# Side-chain replacements in an antibody Fv against EsaB

The target is the type VII secretion system accessory factor EsaB of Staphylococcus aureus: MNQHVKVTFDFTNYNYGTYDLAVPAYLPIKNLIALVLDSLDISIFDVNTQIKVMTKGQLLVENDRLIDYQIADGDILKLL

The starting Fv, with heavy (H:) and light (L:) chains each numbered sequentially, is: VH: QITLKESGPTLVKPTQTLTLTCTFSGFSLSISQMMISWIRQPPGKALEWLASIFLDDYKSYNPSLKSRLTVTKDTSKNQVVLTMTNMDPVDTATYYCARVKLEGLAYWGQGTLVTVSS VL: DIQMTQSPSSLSTSVGDRVTITCRASQDIDEVLAWYQQKPGKAPKLLIYDATSLQSGVASRFSGSGSGTDFTFTISSLQPEDVATYFCQQYDDEPFTFGQGTKLEIK

All structures and changes in binding here come from computation, not experiment.

1. H:F54->M and H:K101->N replace a ring resting on target N31 and L35 (target residues carry no prefix) and a lysine that contacts D38 and S39 and forms a salt bridge with D41. Predicted binding is about unchanged. Methionine keeps the ring's partners and adds A34, while asparagine retains only S39. New contacts elsewhere may offset the lost bridge.

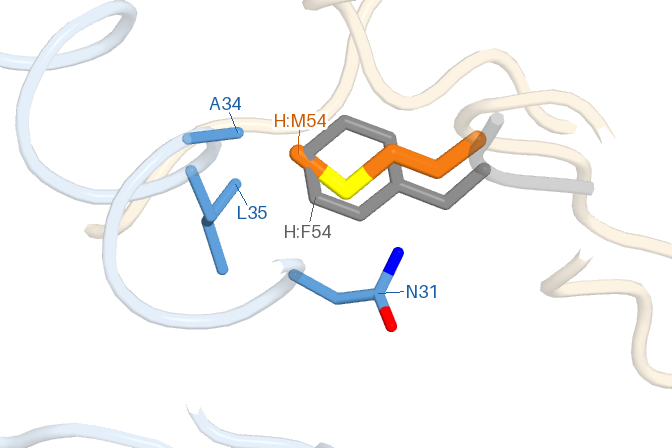
H:F54->M beside N31, A34 and L35, with the old side chain gray, the new one orange and target residues blue. Only one of the repeated predictions is pictured each time, with dashes for its possible hydrogen bonds; the text counts only contacts that most of the models share.

2. H:R99->N, H:L102->E, L:V32->T and L:D93->Y alter, respectively, a salt bridge to D38, a leucine nestled among L21, V23, L35, V36 and S39, and contacts with H4 and Q3. Per the model, they probably impair recognition severely. No reliable pose emerges, but putting a charge into the leucine's hydrophobic patch is a plausible cause.

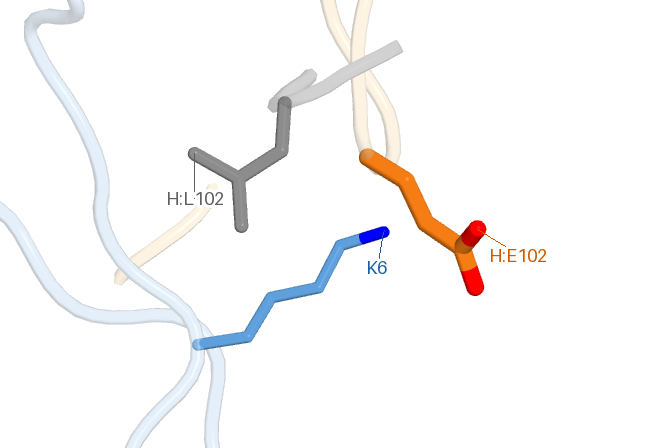
H:L102->E with target K6, the old binder superimposed on the new pose.

3. H:L55->Q and H:A106->V change residues without lasting target contact. With them, the modelled antibody appears to bind more tightly, and this becomes the best design so far. Neither new side chain holds the target steadily, so the contacts do not explain the gain.

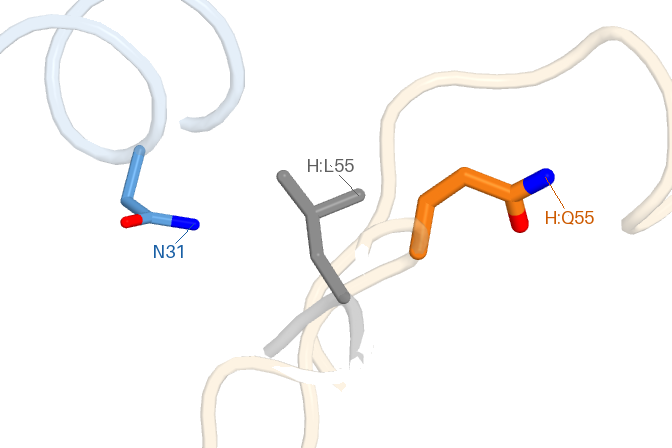
H:L55->Q near N31.

4. H:D56->Q, L:I29->H and L:E94->I replace an aspartate bonded to K30 and N31 and residues grazing N2 and Y26. The predicted advantage goes to the best design so far. Isoleucine settles against Y26 and histidine still grazes N2, but glutamine loses both the K30 salt bridge and the N31 hydrogen bond. L:D28 also loses its bond to N2, so the cost may be shared.

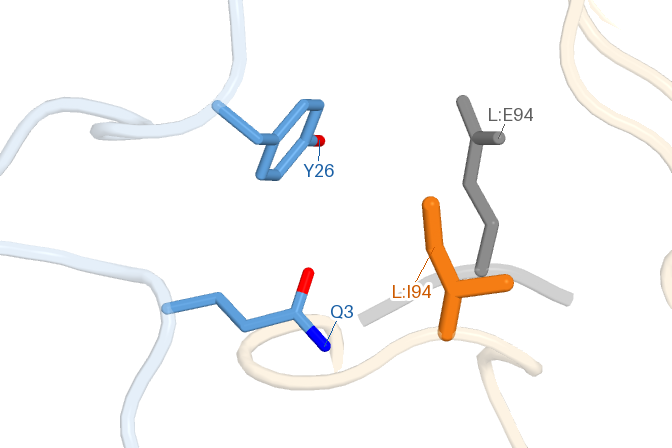
L:E94->I with Q3 and Y26.

5. H:Y58->T and H:K101->S shorten a tyrosine lying against P28 and N31 and the lysine engaging D38, S39 and D41. In computed binding, this variant is greatly impaired. Threonine hydrogen-bonds to N31 but leaves P28, and serine only brushes L35 and S39. Shrinking both probably sacrifices too much contact.

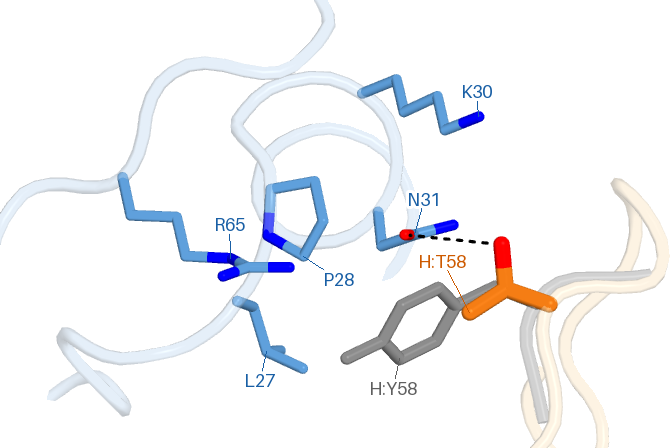
H:Y58->T among L27, P28, K30, N31 and R65.

6. H:Q33->R, H:M35->S and H:F54->Y replace a glutamine against A34 and L37, a methionine grazing L35, and the ring on L27 and N31. The model suggests recognition stays about the same. Arginine and serine make only glancing contacts, and tyrosine keeps L27. New hydrogen bonds from H:Q55 to N31 may balance those lost by H:D56 and H:K101.

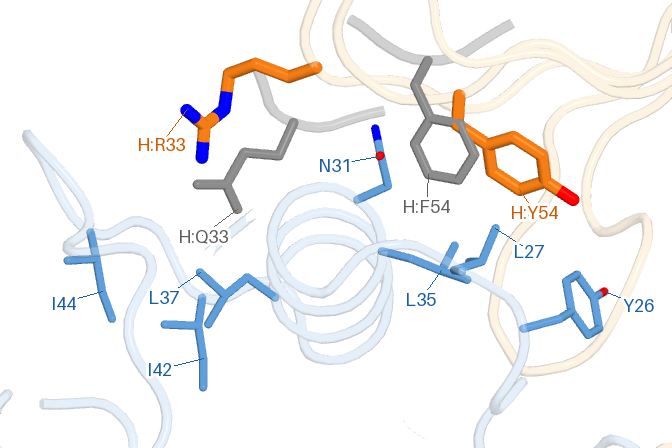
H:Q33->R and H:F54->Y with Y26, L27, N31, L37 and I44.

7. H:Y58->L, H:K101->H and L:F96->Y change the tyrosine on P28 and N31, the lysine paired with D41, and a ring skimming Y26. The antibody is predicted to bind less tightly. Leucine keeps both partners, histidine hydrogen-bonds to D38, and the new tyrosine bonds to Y26. These additions apparently fail to repay the losses, which include the D41 salt bridge and another between L:E31 and K6.

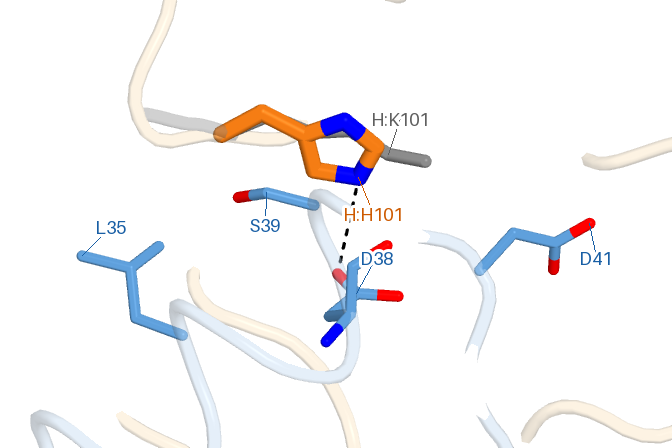
H:K101->H beside L35, D38, S39 and D41.

8. H:F54->Y, L:E31->D and L:F96->W are conservative replacements of the ring on L27 and N31, the acid paired with K6, and the ring skimming Y26. Against the best design so far, the prediction favors the variant, and all three carry forward. Each keeps its partners, while H:M35 gains packing against L35 and D38 and the H:Q55 backbone bonds to N31. The benefit may come from a subtle reseating of the interface.

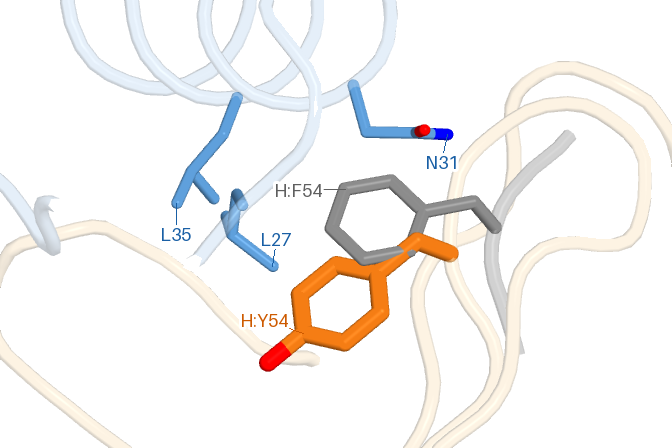
H:F54->Y with L27, N31 and L35.

9. H:Y54->F, H:Q55->L and L:D31->E restore starting residues where tyrosine meets L27 and N31, glutamine meets N31 and A34, and aspartate pairs with K6. Modelled binding is essentially unchanged. Phenylalanine adds A34 and L35, leucine disengages, and glutamate keeps the bridge. The tie hints that the retained H:V106 and L:W96 matter despite their scant target contact.

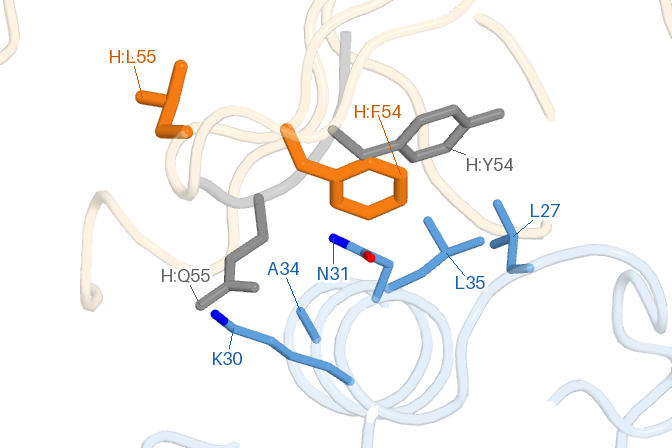
H:Y54->F and H:Q55->L with L27, K30, N31, A34 and L35.

10. H:Q55->S, H:R99->N, H:E103->L and L:I29->Y affect contacts with N31 and A34, the D38 salt bridge, and faint touches on S39 and N2. Per the model, recognition probably suffers greatly. None of the new residues does more than brush the target. Losing the arginine is a likely contributor, although H:K101 now pairs with D38.

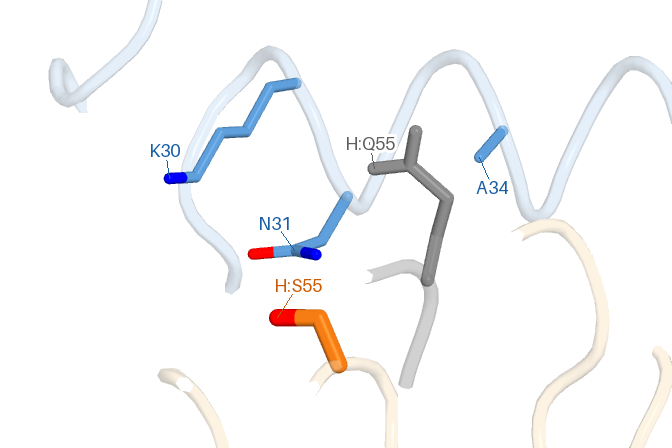
H:Q55->S near K30, N31 and A34.

11. H:L29->R, H:Y54->F and L:D31->E replace a leucine with no stable contact, the ring on L27 and N31, and the partner of K6. The modelled antibody appears to bind about as tightly. Arginine forms salt bridges with D38 and D41, and the other two keep their partners. Surface ion pairs often barely repay the cost of shedding water, which may apply here.

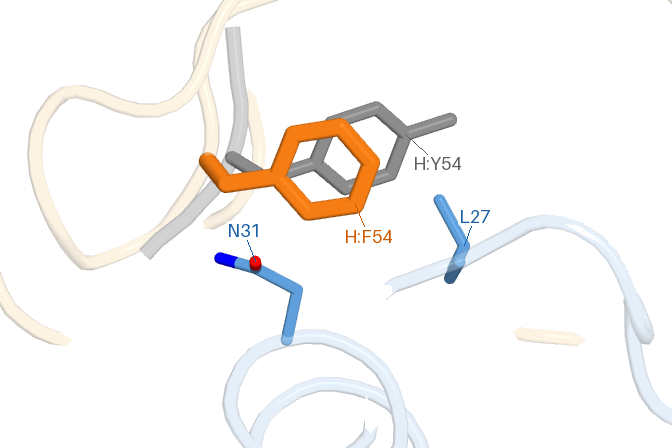
H:Y54->F beside L27 and N31.

12. H:Q33->R and H:D56->L change a glutamine now lacking steady contact and the aspartate paired with K30. The best design so far holds a slight predicted edge. Arginine hydrogen-bonds to S43, and leucine lies against K30 without pairing with its charge. Contacts lost elsewhere, at D38 and N31, may account for the small cost.

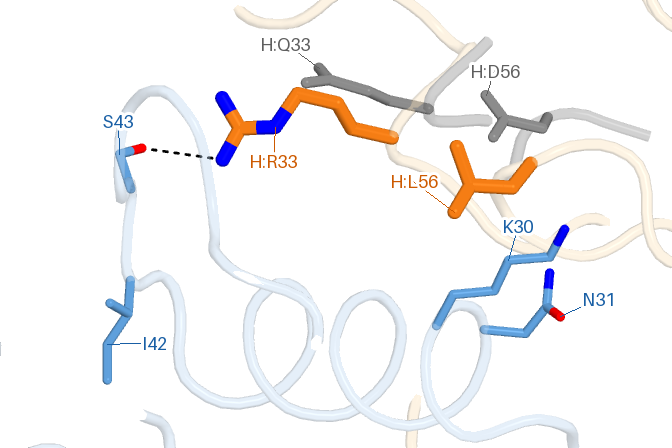
H:D56->L and H:Q33->R with K30, N31, I42 and S43.

13. H:Y54->F, H:Q55->L and L:D93->S replace the pair covering L27, N31 and A34 and an aspartate against Q3. In predicted binding, the variant is about level. Phenylalanine adds L35, leucine loses hold, and serine still meets Q3, suggesting that this last contact needs no charge.

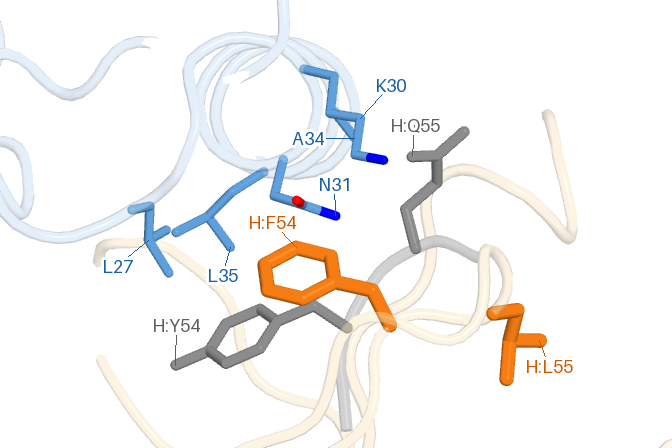
H:Y54->F and H:Q55->L near L27, K30, N31, A34 and L35.

14. H:D56->W, L:V32->N and L:D93->L alter the K30 salt bridge and the packing against H4 and Q3. The model indicates that recognition is probably impaired. All three still touch their partners, but the bridge disappears, as does the bond from H:K101 to the D38 backbone. The new side chains may match these sites less well in size or polarity.

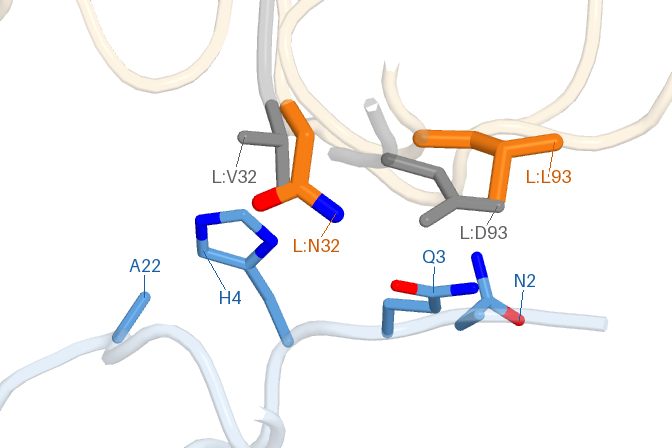
L:V32->N and L:D93->L with N2, Q3, H4 and A22.

15. H:Q33->R and H:M35->S replace the disengaged glutamine and a methionine now resting on A34, L35 and D38. The antibody is expected to bind about as tightly. Arginine hydrogen-bonds to S43 and the I42 backbone, while serine only grazes L35. New polar contacts seem to compensate for lost packing.

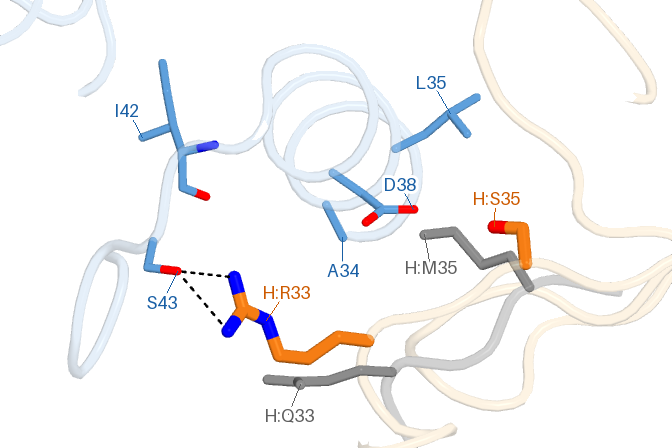
H:M35->S and H:Q33->R with A34, L35, D38, I42 and S43.

16. H:Q33->R, H:M35->S, H:D56->L and L:P95->H change that same glutamine and methionine, the aspartate paired with K30, and a proline without steady contact. The computed advantage goes to the variant, which becomes the best design so far. Leucine lies against K30, arginine and serine touch lightly, and histidine finds no lasting partner. The L:Y91 backbone gains a hydrogen bond to H4. Removing proline may let this light-chain loop adjust, but no variant tests that replacement alone.

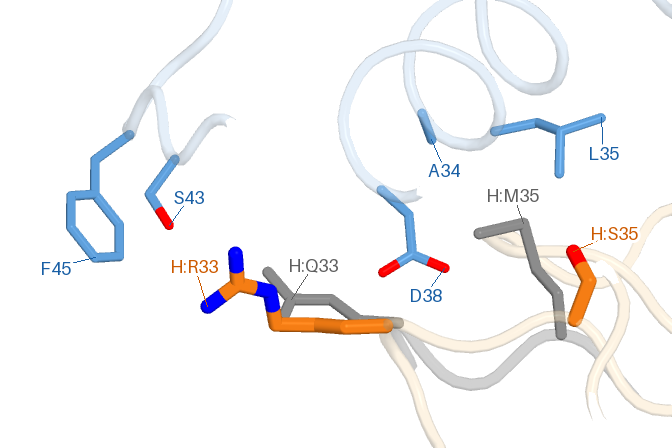
H:M35->S and H:Q33->R with A34, L35, D38, S43 and F45.

17. H:V100->N and L:D30->R replace a valine brushing L35 and D38 and an aspartate brushing N2. Binding is predicted to be about unchanged. Asparagine stays marginal, while arginine meets N2, bonds to the H4 backbone and pairs with D73. It also approaches the positive K6, and repulsion may cancel those gains.

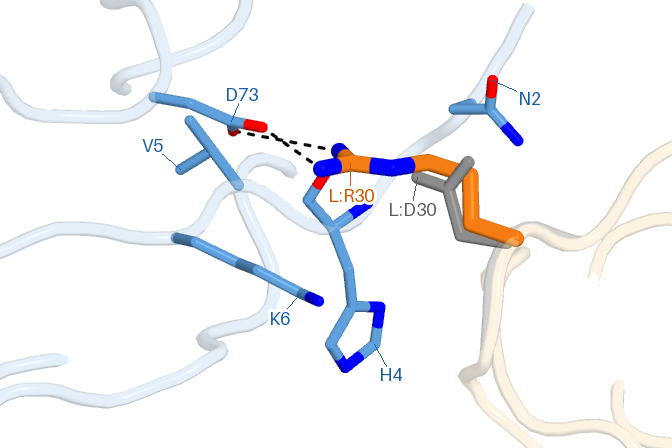
L:D30->R among N2, H4, V5, K6 and D73.

18. H:Q55->L and H:L56->N change the glutamine on N31 and A34 and the leucine on K30. Per the model, they probably leave recognition intact. Asparagine makes no stable contact, but the new leucine takes over K30 and H:R33 picks up A34, L37 and I44. Other residues thus seem to cover the losses.

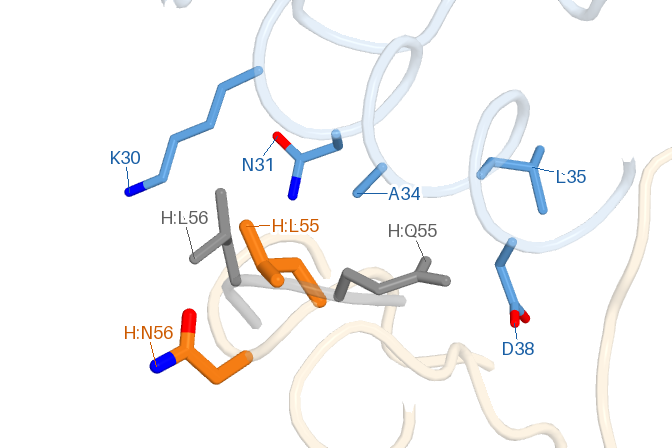
H:Q55->L and H:L56->N with K30, N31, A34, L35 and D38.

19. H:K101->Y and L:E94->M replace the lysine engaging D38, S39 and D41 and a glutamate against Y26. With them, the modelled antibody appears to bind less tightly. Methionine keeps Y26, while tyrosine retains only S39. The lost salt bridge may contribute, but variant 1 tolerates that loss, so tyrosine's bulk or the missing glutamate could also matter.

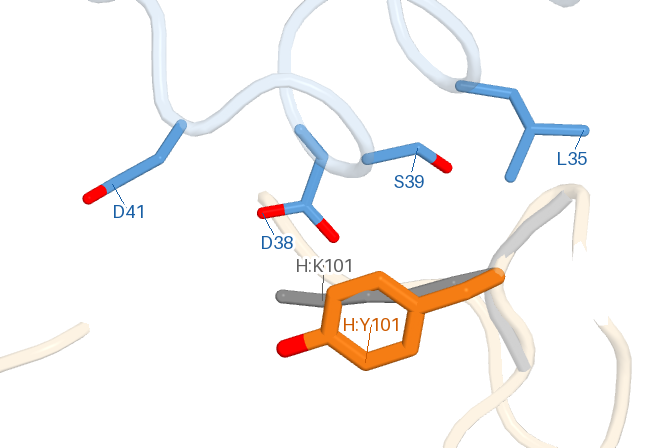
H:K101->Y beside L35, D38, S39 and D41.

The best design overall is variant 16, predicted to bind far better than the start, with a confidently modelled interface. It carries H:L55->Q and H:A106->V from variant 3; H:F54->Y, L:E31->D and L:F96->W from variant 8; and its own H:Q33->R, H:M35->S, H:D56->L and L:P95->H.

Its sequence is: VH: QITLKESGPTLVKPTQTLTLTCTFSGFSLSISRMSISWIRQPPGKALEWLASIYQLDYKSYNPSLKSRLTVTKDTSKNQVVLTMTNMDPVDTATYYCARVKLEGLVYWGQGTLVTVSS VL: DIQMTQSPSSLSTSVGDRVTITCRASQDIDDVLAWYQQKPGKAPKLLIYDATSLQSGVASRFSGSGSGTDFTFTISSLQPEDVATYFCQQYDDEHWTFGQGTKLEIK

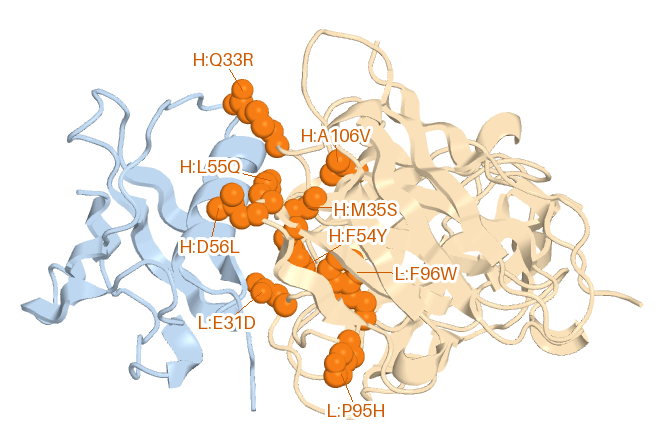
The final complex, with EsaB pale blue, the antibody pale orange and side chains that differ from the start as orange spheres.

Against EsaB, the predictions favor keeping the core of the third heavy-chain binding loop: hydrophobic H:L102 among L21, V23, L35 and V36, positive H:R99 opposite D38, and preferably H:K101 near D41. Around L27, P28 and N31, they favor tyrosine at H:58 and accept either tyrosine or phenylalanine at H:54, while H:55 and H:56 allow some exchange of polar and aliphatic side chains. On the light chain, they favor an acid of either length at L:31 for K6, valine at L:32 against H4, and the hydrogen bonds from L:D92 to N2, Q3 and H4.

The predictions disfavor variants that put a charge at H:102, remove H:R99, shrink H:Y58, place a ring at L:29, make L:V32 polar or make L:E94 hydrophobic, although each of these changes comes with others. Extra salt bridges from arginines at H:29 or L:30 bring no evident benefit. The predicted gains come from combinations that leave the core intact and include positions with little target contact, such as H:106, L:95 and L:96.